The target was an SseB N-terminal domain-containing protein from Pseudonocardiaceae, and the sequence used may represent a single domain of it.

Target sequence: MAYVPATVVAEDVAFELRRTAEGGLALPAYSTLDDLVRCCGPRQRWVSVRTEGVAECARACGADVVLWDVALPEEAFR

The starting binder was a nanobody of 113 residues: QVQLQESGGGLVQAGGSLRLSCAASGNISSNYPIGWYRQAPGKEREFVAAIVEGDYTEYADSVKGRFTISRDNAKNTVYLQMNSLKPEDTAVYYCASGINGYWGQGTQVTVSS

This is the structural model for those sequences.
Amino acid sequence: MAYVPATVVAEDVAFELRRTAEGGLALPAYSTLDDLVRCCGPRQRWVSVRTEGVAECARACGADVVLWDVALPEEAFR
Amino acid sequence: QVQLQESGGGLVQAGGSLRLSCAASGNISSNYPIGWYRQAPGKEREFVAAIVEGDYTEYADSVKGRFTISRDNAKNTVYLQMNSLKPEDTAVYYCASGINGYWGQGTQVTVSS
Repeated sequence: MAYVPATVVAEDVAFELRRTAEGGLALPAYSTLDDLVRCCGPRQRWVSVRTEGVAECARACGADVVLWDVALPEEAFR
Repeated sequence: QVQLQESGGGLVQAGGSLRLSCAASGNISSNYPIGWYRQAPGKEREFVAAIVEGDYTEYADSVKGRFTISRDNAKNTVYLQMNSLKPEDTAVYYCASGINGYWGQGTQVTVSS
């Protein structure tokens, strides 16, 4: 399983994308829930997906890249 | 809307066991992902264990082999069995869903040496 930052907007799931240094969009994904909590904070909302499905999630939401196990700056924590 | 209620906390001596319950109410599917988190005084809330779709389980390294998460779909309840408790397990324990972000009031677990 993979864990992907997400929230509910108008009763739909919305993935929380992040900007890259090049100005594109990244889908953050985490290999364990412990990693998500350490990297995004304990209040980060998430969904679980099959690991092999993460690339399709990125394409569907318009992300240019998937970034695995990246830590957010603490000021970006929820 | 889903509502979660924790129970089963208490005072226990080191080496003892407790079972926590997380009862879910509202429109919740039997595969609803549930996580357990804990917060000790003066510390940030941390991940403990989760059960997600397909009954996949994840544990923080500090609790692997001692804690077991399980689900009773007939009761819409998730359990956290805590064995071989240590004083460092002392905390308020919270359950939460991944996407909804709700936290209950929590249940206190105190492990005395």

Residues are numbered sequentially along each chain, without an antibody numbering scheme. The site on the target combined strands (Tyr3, Ala6 to Val8, Val13, Trp46 to Ser48), helical residues (Leu33, Asp34, Val37, Glu74) and a loop (Pro42, Arg43, Arg45). Every structure and every effect on binding described here was a computational prediction, and none was measured.

In the starting model, the binder's CDR3 formed main-chain hydrogen bonds with target Trp46, CDR2 lay near the target's N terminus, and framework Tyr37 and Phe47 rested against a helix. Each design made one or more swaps in the parent sequence, meaning the best binder sequence found up to that point.

The first swap, Tyr56→Phe, removed the hydroxyl from a CDR2 ring that lay against target Met1. Its predicted effect on binding was detrimental. The variant could not be placed reliably on the target, and because the hydroxyl had no modelled hydrogen bond across the interface, the contacts did not explain the loss.

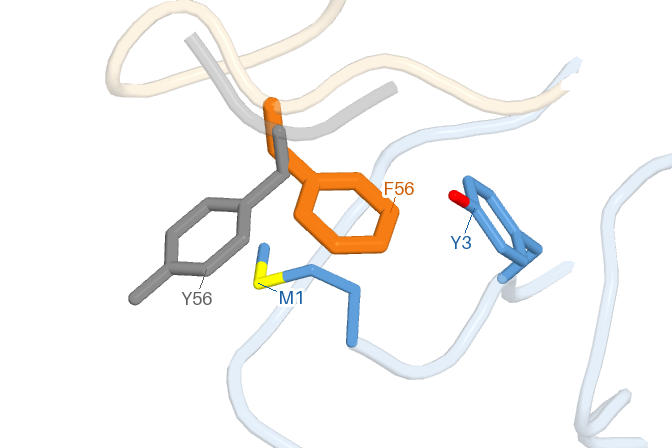
Tyr56→Phe beside target Met1 and Tyr3, with the old side chain in gray, the new one in orange and target residues in blue. Only one of the repeated predictions is pictured each time, with dashes for its possible hydrogen bonds; some don't hold up in repeat predictions, and the text doesn't count them.

Val52→Ile enlarged a CDR2 side chain that touched target Trp46 and Ser48. In this variant the modelled interaction was weakened, and no dependable arrangement emerged. Isoleucine keeps valine's branch next to the backbone while adding a carbon, a shape that may have fitted poorly here.

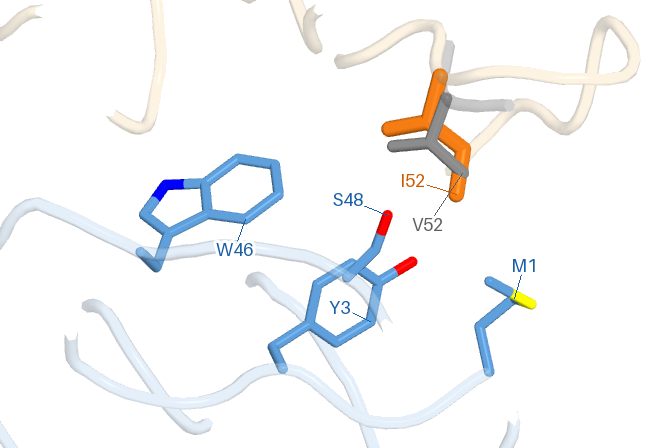
Val52→Ile with target Met1, Tyr3, Trp46 and Ser48.

Tyr32→Glu put an acid at a CDR1 position that had no steady contact with the target. Predicted binding improved, and this design became the parent sequence. Glu32 made no lasting contact either, but the backbone of binder Ile99 gained a hydrogen bond to target Arg45. The benefit was probably indirect, perhaps through the way CDR3 settled.

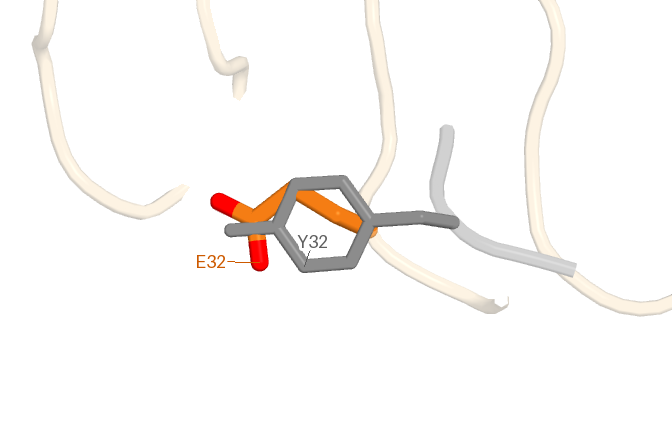
Tyr32→Glu, with no target residue near enough to be drawn.

Val52→Leu + Gly98→Ala + Ile99→Leu altered three residues that met target Trp46, the first through its side chain and the others through their backbones. Ile99 also nestled against target Ala6, Thr7, Val8 and Val47. The parent sequence was predicted to be by far the better binder. The variant had no trustworthy placement, and no single swap could be blamed.

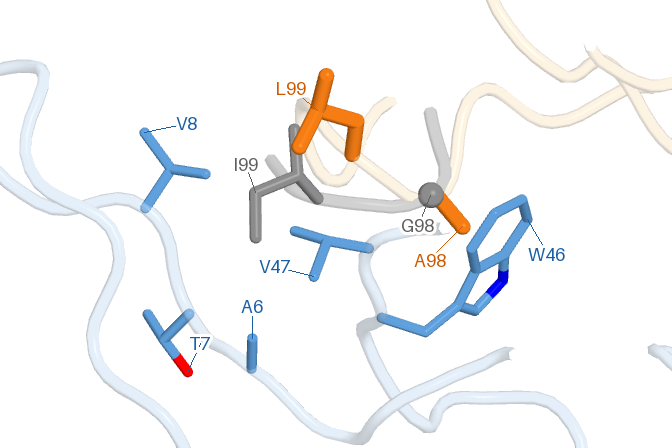
Ile99→Leu and Gly98→Ala with target Ala6, Thr7, Val8, Trp46 and Val47.

Asn31→Asp introduced another acid into CDR1, again at a residue without a stable target contact. The computed effect on binding was about neutral, and the swap was not kept. Asp31 also stayed clear of the target, and the result suggested that extra negative charge in this loop was not enough to help.

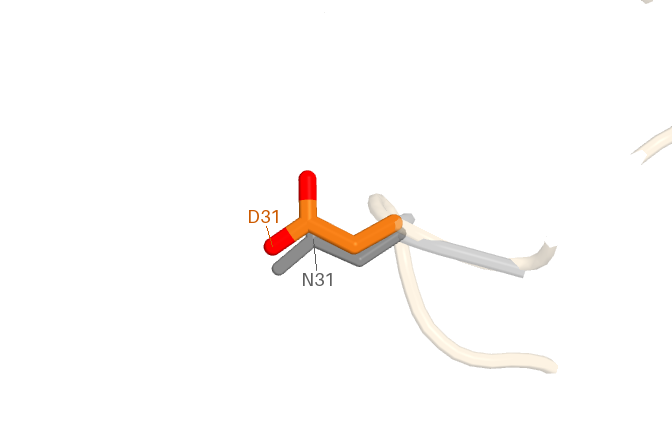
Asn31→Asp, with no target residue within drawing distance.

Tyr56→Ile + Gly98→Asn + Gly101→Gln replaced the ring beside target Met1, the glycine bonded to target Trp46 and a glycine that grazed target Arg45. The predicted interaction was weakened. Yet Ile56 still touched Met1, Asn98 contacted and hydrogen-bonded to Trp46, and Gln101 leaned on Arg45. Elsewhere, binder Tyr37 and Glu58 lost hydrogen bonds to target Trp46 and Leu33, respectively, and binder Asp61 approached the like-charged target Asp34. These shifts may have outweighed the local gains.

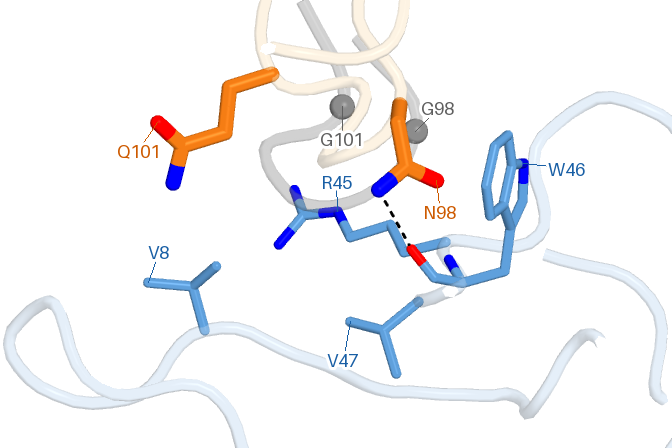
Gly98→Asn and Gly101→Gln with target Val8, Arg45, Trp46 and Val47.

Gly101→Ser changed only the CDR3 glycine that brushed target Arg45. Predicted binding suffered greatly, and the model found no convincing complex. Glycine fits tight spaces and adopts backbone angles that other residues resist, and the loop may have relied on either property.

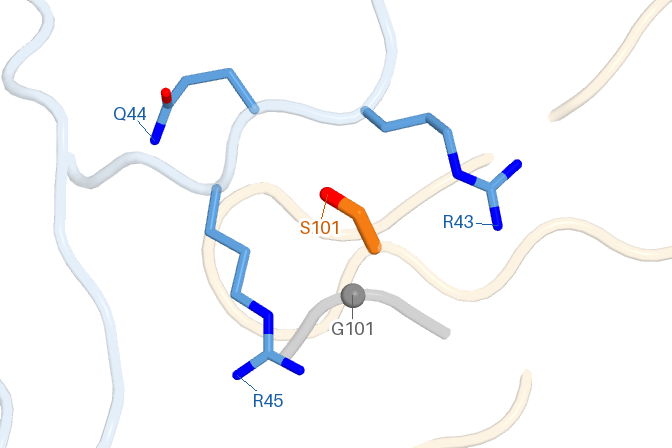
Gly101→Ser near target Arg43, Gln44 and Arg45.

Tyr56→Ser exchanged the ring against target Met1 for a short polar side chain. The parent sequence remained much the better binder in the prediction. Lost packing may have contributed in this CDR2 setting, but without a reliable structure the cause stayed uncertain.

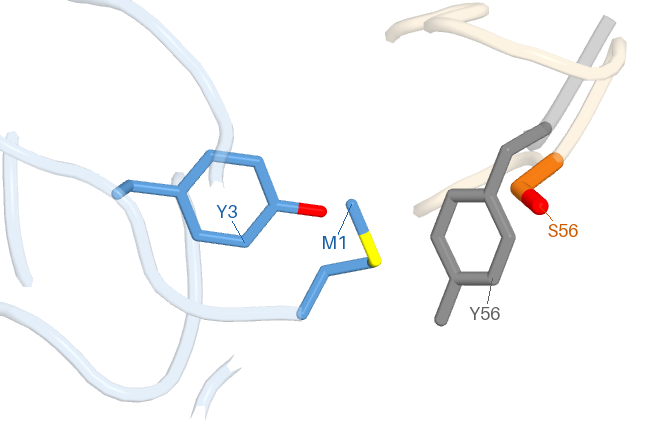
Tyr56→Ser beside target Met1 and Tyr3.

Glu53→Pro + Ile99→Leu + Asn100→His involved a CDR2 residue with no steady contact, the isoleucine on the target's strands, and an asparagine whose backbone bonded to target Arg45. The predicted effect was roughly neutral, so the parent sequence stood. Pro53 grazed target Ser48, and Leu99 kept isoleucine's packing partners but lost the main-chain bond to target Trp46. His100 reached target Val8 while giving up the Arg45 bond. Gains and losses may have cancelled.

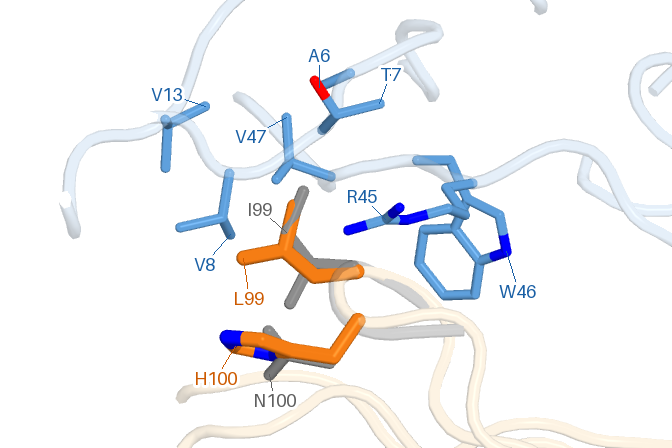
Ile99→Leu and Asn100→His with target Ala6 to Val8, Val13 and Arg45 to Val47.

Glu58→Thr + Ile99→Thr + Gly101→Arg changed a glutamate that hydrogen-bonded to target Tyr3 and the backbone of target Leu33, along with the strand-packing isoleucine and the glycine near target Arg45. The modelled interaction was greatly weakened, with no secure placement. Threonine could have been too short at 58 or too polar at 99, and Arg101 could have been repelled by the target's arginine.

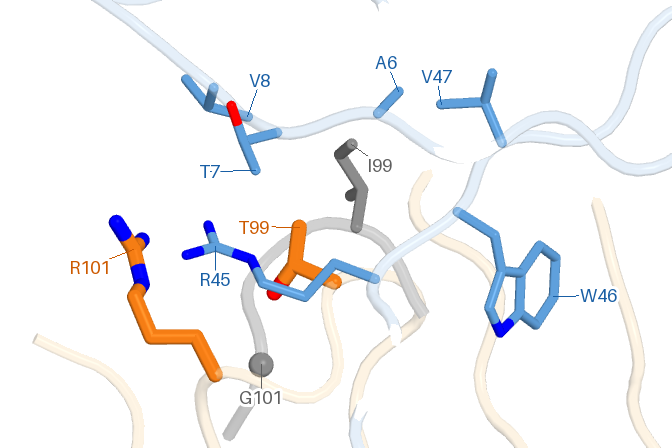
Ile99→Thr and Gly101→Arg, laid onto the parent sequence's pose, with target Ala6 to Val8 and Arg45 to Val47.

Tyr56→Phe + Gly98→Met + Gly101→Glu returned to the positions facing target Met1, Trp46 and Arg45. Computed binding suffered badly, and the binder's position was left unresolved. Although glutamate can pair with arginine, any such attraction failed to rescue a design that put long side chains in place of both glycines.

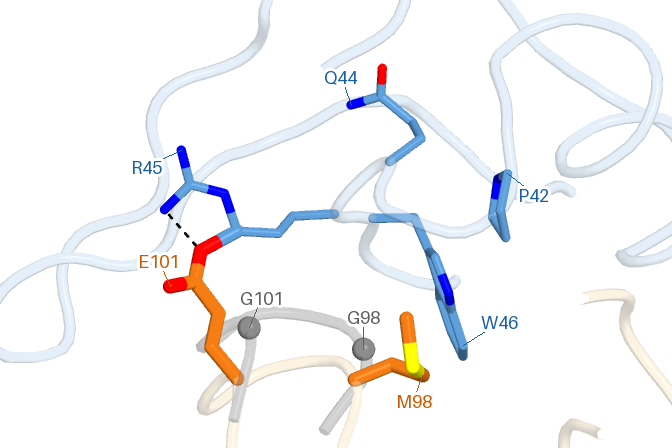
Gly98→Met and Gly101→Glu with target Pro42, Gln44, Arg45 and Trp46.

Ala50→Thr + Tyr56→Gln + Ile99→Leu altered an alanine lightly touching target Leu33 and Trp46, together with the residues on target Met1 and the strands. The parent sequence was predicted to bind far better, and the variant gave no credible complex. Since Leu99 had been accommodated once before, suspicion fell on the CDR2 swaps, though neither was isolated.

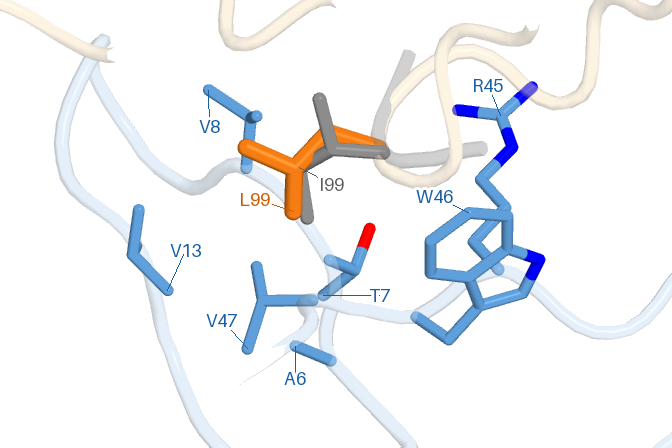
Ile99→Leu among target Ala6 to Val8, Val13 and Arg45 to Val47.

Tyr56→Phe + Gly98→Thr + Ile99→Thr trimmed the residue by target Met1 and placed threonine at both positions bonded to the backbone of target Trp46. The predicted effect was strongly detrimental, and no contacts could be assigned with confidence. Phe56 had already been unfavorable alone, and Thr99 probably suited the target's nonpolar valines poorly.

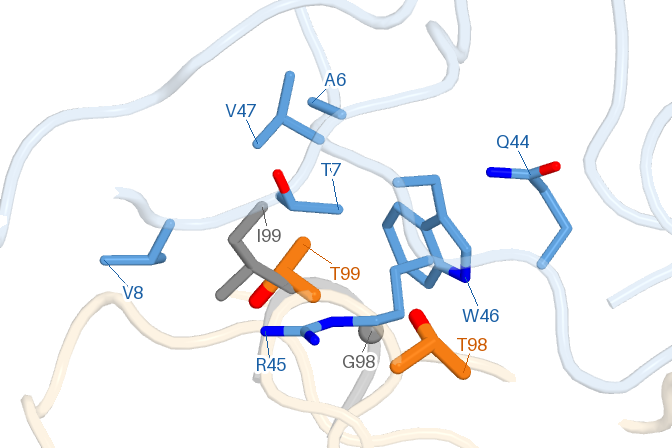
Ile99→Thr and Gly98→Thr, laid onto the parent sequence's pose, with target Ala6 to Val8 and Gln44 to Val47.

Gly98→Tyr put a large ring on the residue whose main chain paired with target Trp46. In this variant the computed interaction was severely weakened, leaving no well-defined complex. Backbone pairing requires a close approach, which the ring may have obstructed.

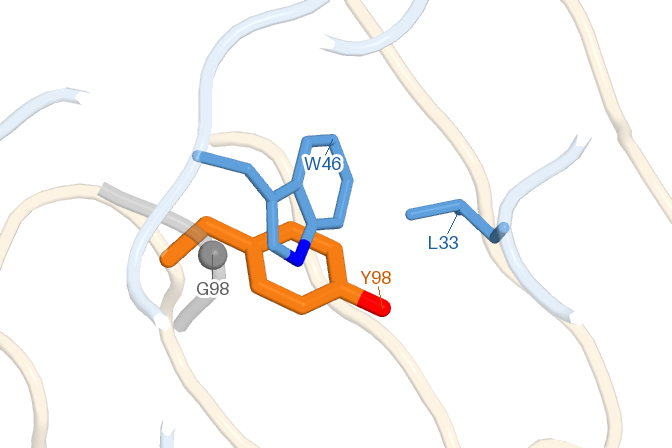
Gly98→Tyr, laid onto the parent sequence's pose, with target Leu33 and Trp46.

Ala50→Phe + Tyr56→Lys + Asn100→Leu changed the alanine near target Leu33 and Trp46, the tyrosine on target Met1 and the asparagine bonded to target Arg45. Predicted binding suffered heavily, and the variant could not be positioned with confidence. Crowding at position 50 was plausible, although the accompanying swaps prevented a firm attribution.

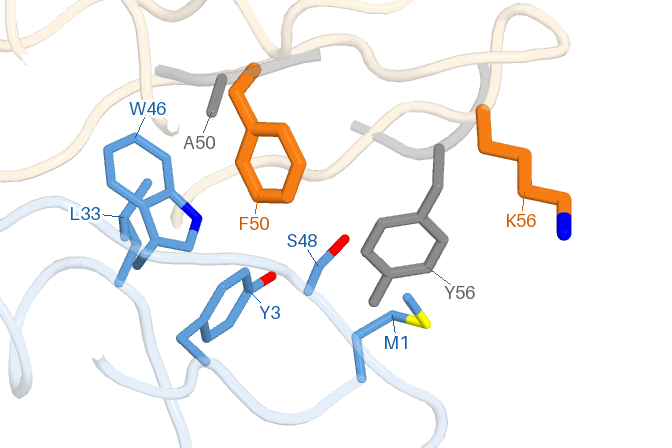
Ala50→Phe and Tyr56→Lys with target Met1, Tyr3, Leu33, Trp46 and Ser48.

Val52→Tyr + Tyr56→Met + Glu58→Trp remodelled the CDR2 residues that met target Trp46, Met1 and Tyr3, respectively. The parent sequence stayed far ahead as a predicted binder. No reliable structure resulted, but two new aromatic side chains may have overfilled this surface, and tryptophan could not accept hydrogen bonds as glutamate can.

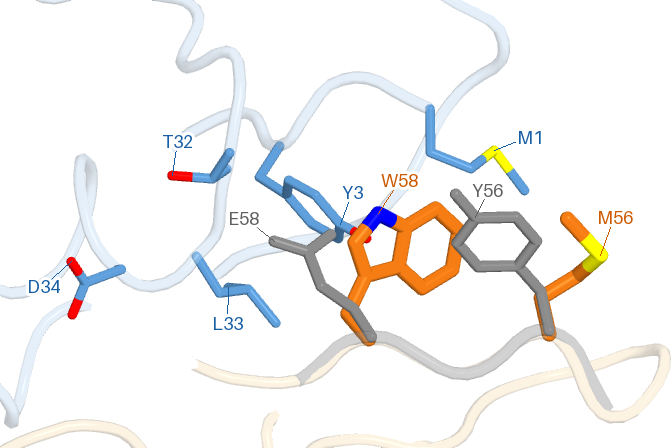
Glu58→Trp and Tyr56→Met with target Met1, Tyr3 and Thr32 to Asp34.

Gly98→Ala + Ile99→Leu + Asn100→His changed the consecutive CDR3 residues that bonded to target Trp46 and Arg45 and covered the neighboring strands. The predicted effect on binding was favorable, and this design became the parent sequence. Ala98 kept the main-chain bond to Trp46 and added packing against it. Leu99 lost its own bond to that residue but still covered target Ala6, Thr7, Val8 and Val47, while His100 touched Val8 and retained the backbone bond to Arg45.

Binder Ala50 also closed onto target Trp46. The added packing probably outweighed the loss of binder Glu58's bond to target Leu33 and the approach of binder Asp61 to target Asp34. Leu99 and His100 had been neutral alongside Pro53, which hinted at a role for Ala98 without isolating it.

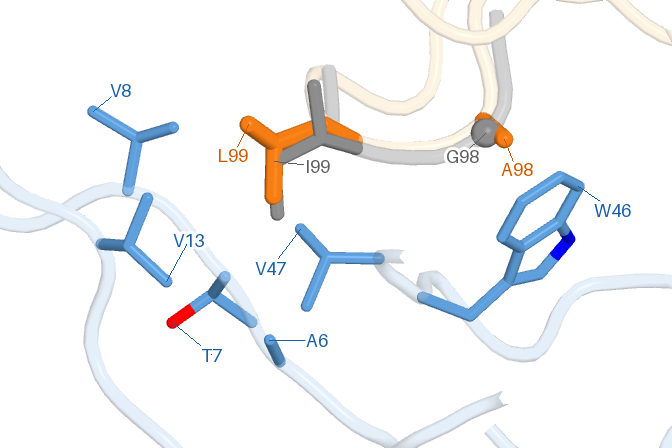
Ile99→Leu and Gly98→Ala with target Ala6 to Val8, Val13, Trp46 and Val47.

Tyr59→His + Leu99→Arg + His100→Tyr replaced a residue that skimmed target Asp34 and the two CDR3 side chains lying on target Val8. The modelled interaction was much weakened, with no dependable placement. Burying a charged Arg99 among the target's valines, close to its Arg45, was a likely cost, though the other swaps may have contributed.

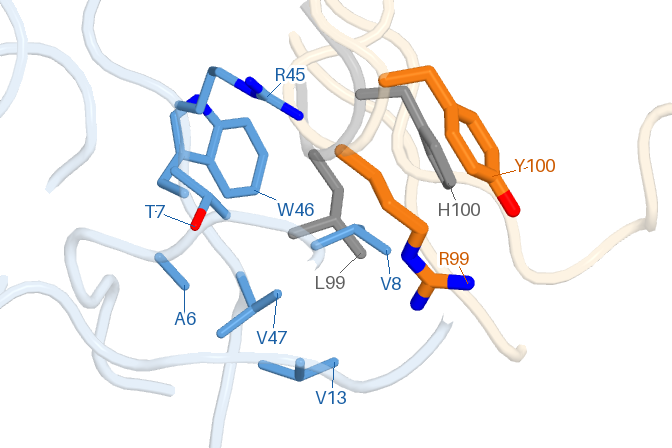
Leu99→Arg and His100→Tyr, laid onto the parent sequence's pose, with target Ala6 to Val8, Val13 and Arg45 to Val47.

Val52→Leu + Asp55→Gly + Tyr56→Gly lengthened the side chain on target Trp46 and Ser48, removed an acid with no steady contact, and deleted the ring against target Met1. Predicted binding improved, and all three swaps were kept. Leu52 held valine's contacts and also reached target Tyr3, while neither glycine engaged the target steadily. Binder Glu58 no longer packed against target Leu33, and binder Asp61 was no longer close to target Asp34. The glycines may have let CDR2 bend to seat the leucine, which would explain why Tyr56 was dispensable here although its single replacements had fared poorly.

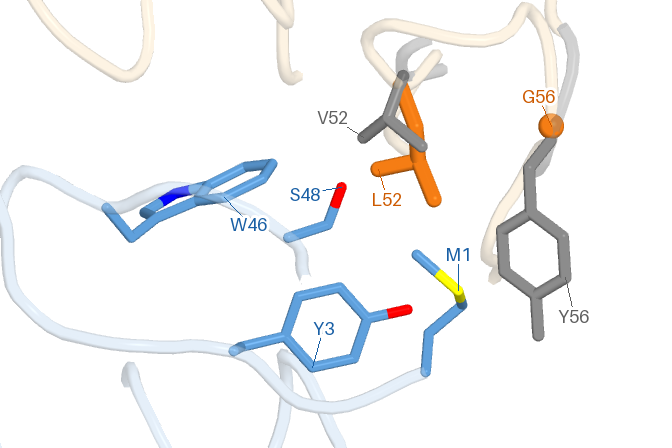
Val52→Leu and Tyr56→Gly with target Met1, Tyr3, Trp46 and Ser48.

That design was the best overall, with the sequence: QVQLQESGGGLVQAGGSLRLSCAASGNISSNEPIGWYRQAPGKEREFVAAILEGGGTEYADSVKGRFTISRDNAKNTVYLQMNSLKPEDTAVYYCASALHGYWGQGTQVTVSS

It carried Tyr32→Glu + Val52→Leu + Asp55→Gly + Tyr56→Gly + Gly98→Ala + Ile99→Leu + Asn100→His. It was predicted to bind far better than the starting nanobody, although its interface was modelled with only moderate confidence. Leu52, Ala98 and Leu99 had fared very badly together in an earlier design that lacked Gly55, Gly56 and His100, so their value depended on the surrounding sequence.

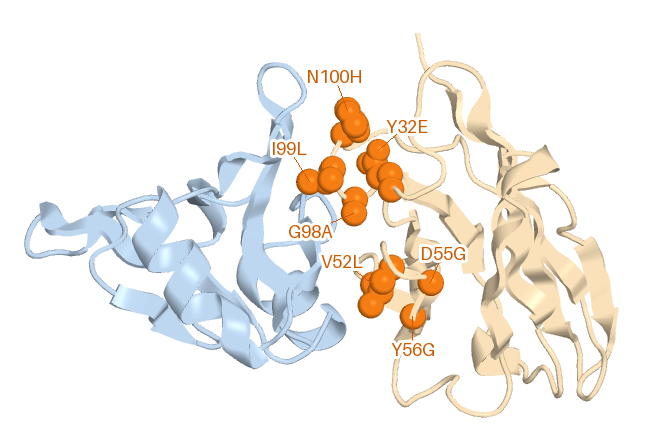
The whole final complex, with the target in pale blue, the binder in pale orange and side chains that differ from the start as orange spheres.

The predictions favored a binder that surrounded target Trp46 with small or medium nonpolar side chains: Pro33, Ala50, Leu52 and Ala98. In CDR3, they favored a small residue at 98 for backbone pairing, leucine or isoleucine at 99 to cover the target's strands, and, in that company, histidine at 100 against target Val8. Binder Glu58 supplied a hydrogen bond to target Tyr3, while the framework aromatics Tyr37, Phe47 and Trp103, which were never varied, covered the target's helix and loop. Glu32 appeared to help indirectly, and glycines at 55 and 56 were supported only in combination with Leu52.

The predictions disfavored designs with bulky residues at 50 or 98, polar or charged residues at 99, or replacements for Glu58 or Gly101, although among these only Gly98→Tyr and Gly101→Ser were tested alone. Isolated swaps at 52 and 56 were also unfavorable. Overall, predicted binding was best when modest nonpolar additions built up the packing around target Trp46, Val8 and Tyr3 while leaving CDR3 room to pair with the target's strand.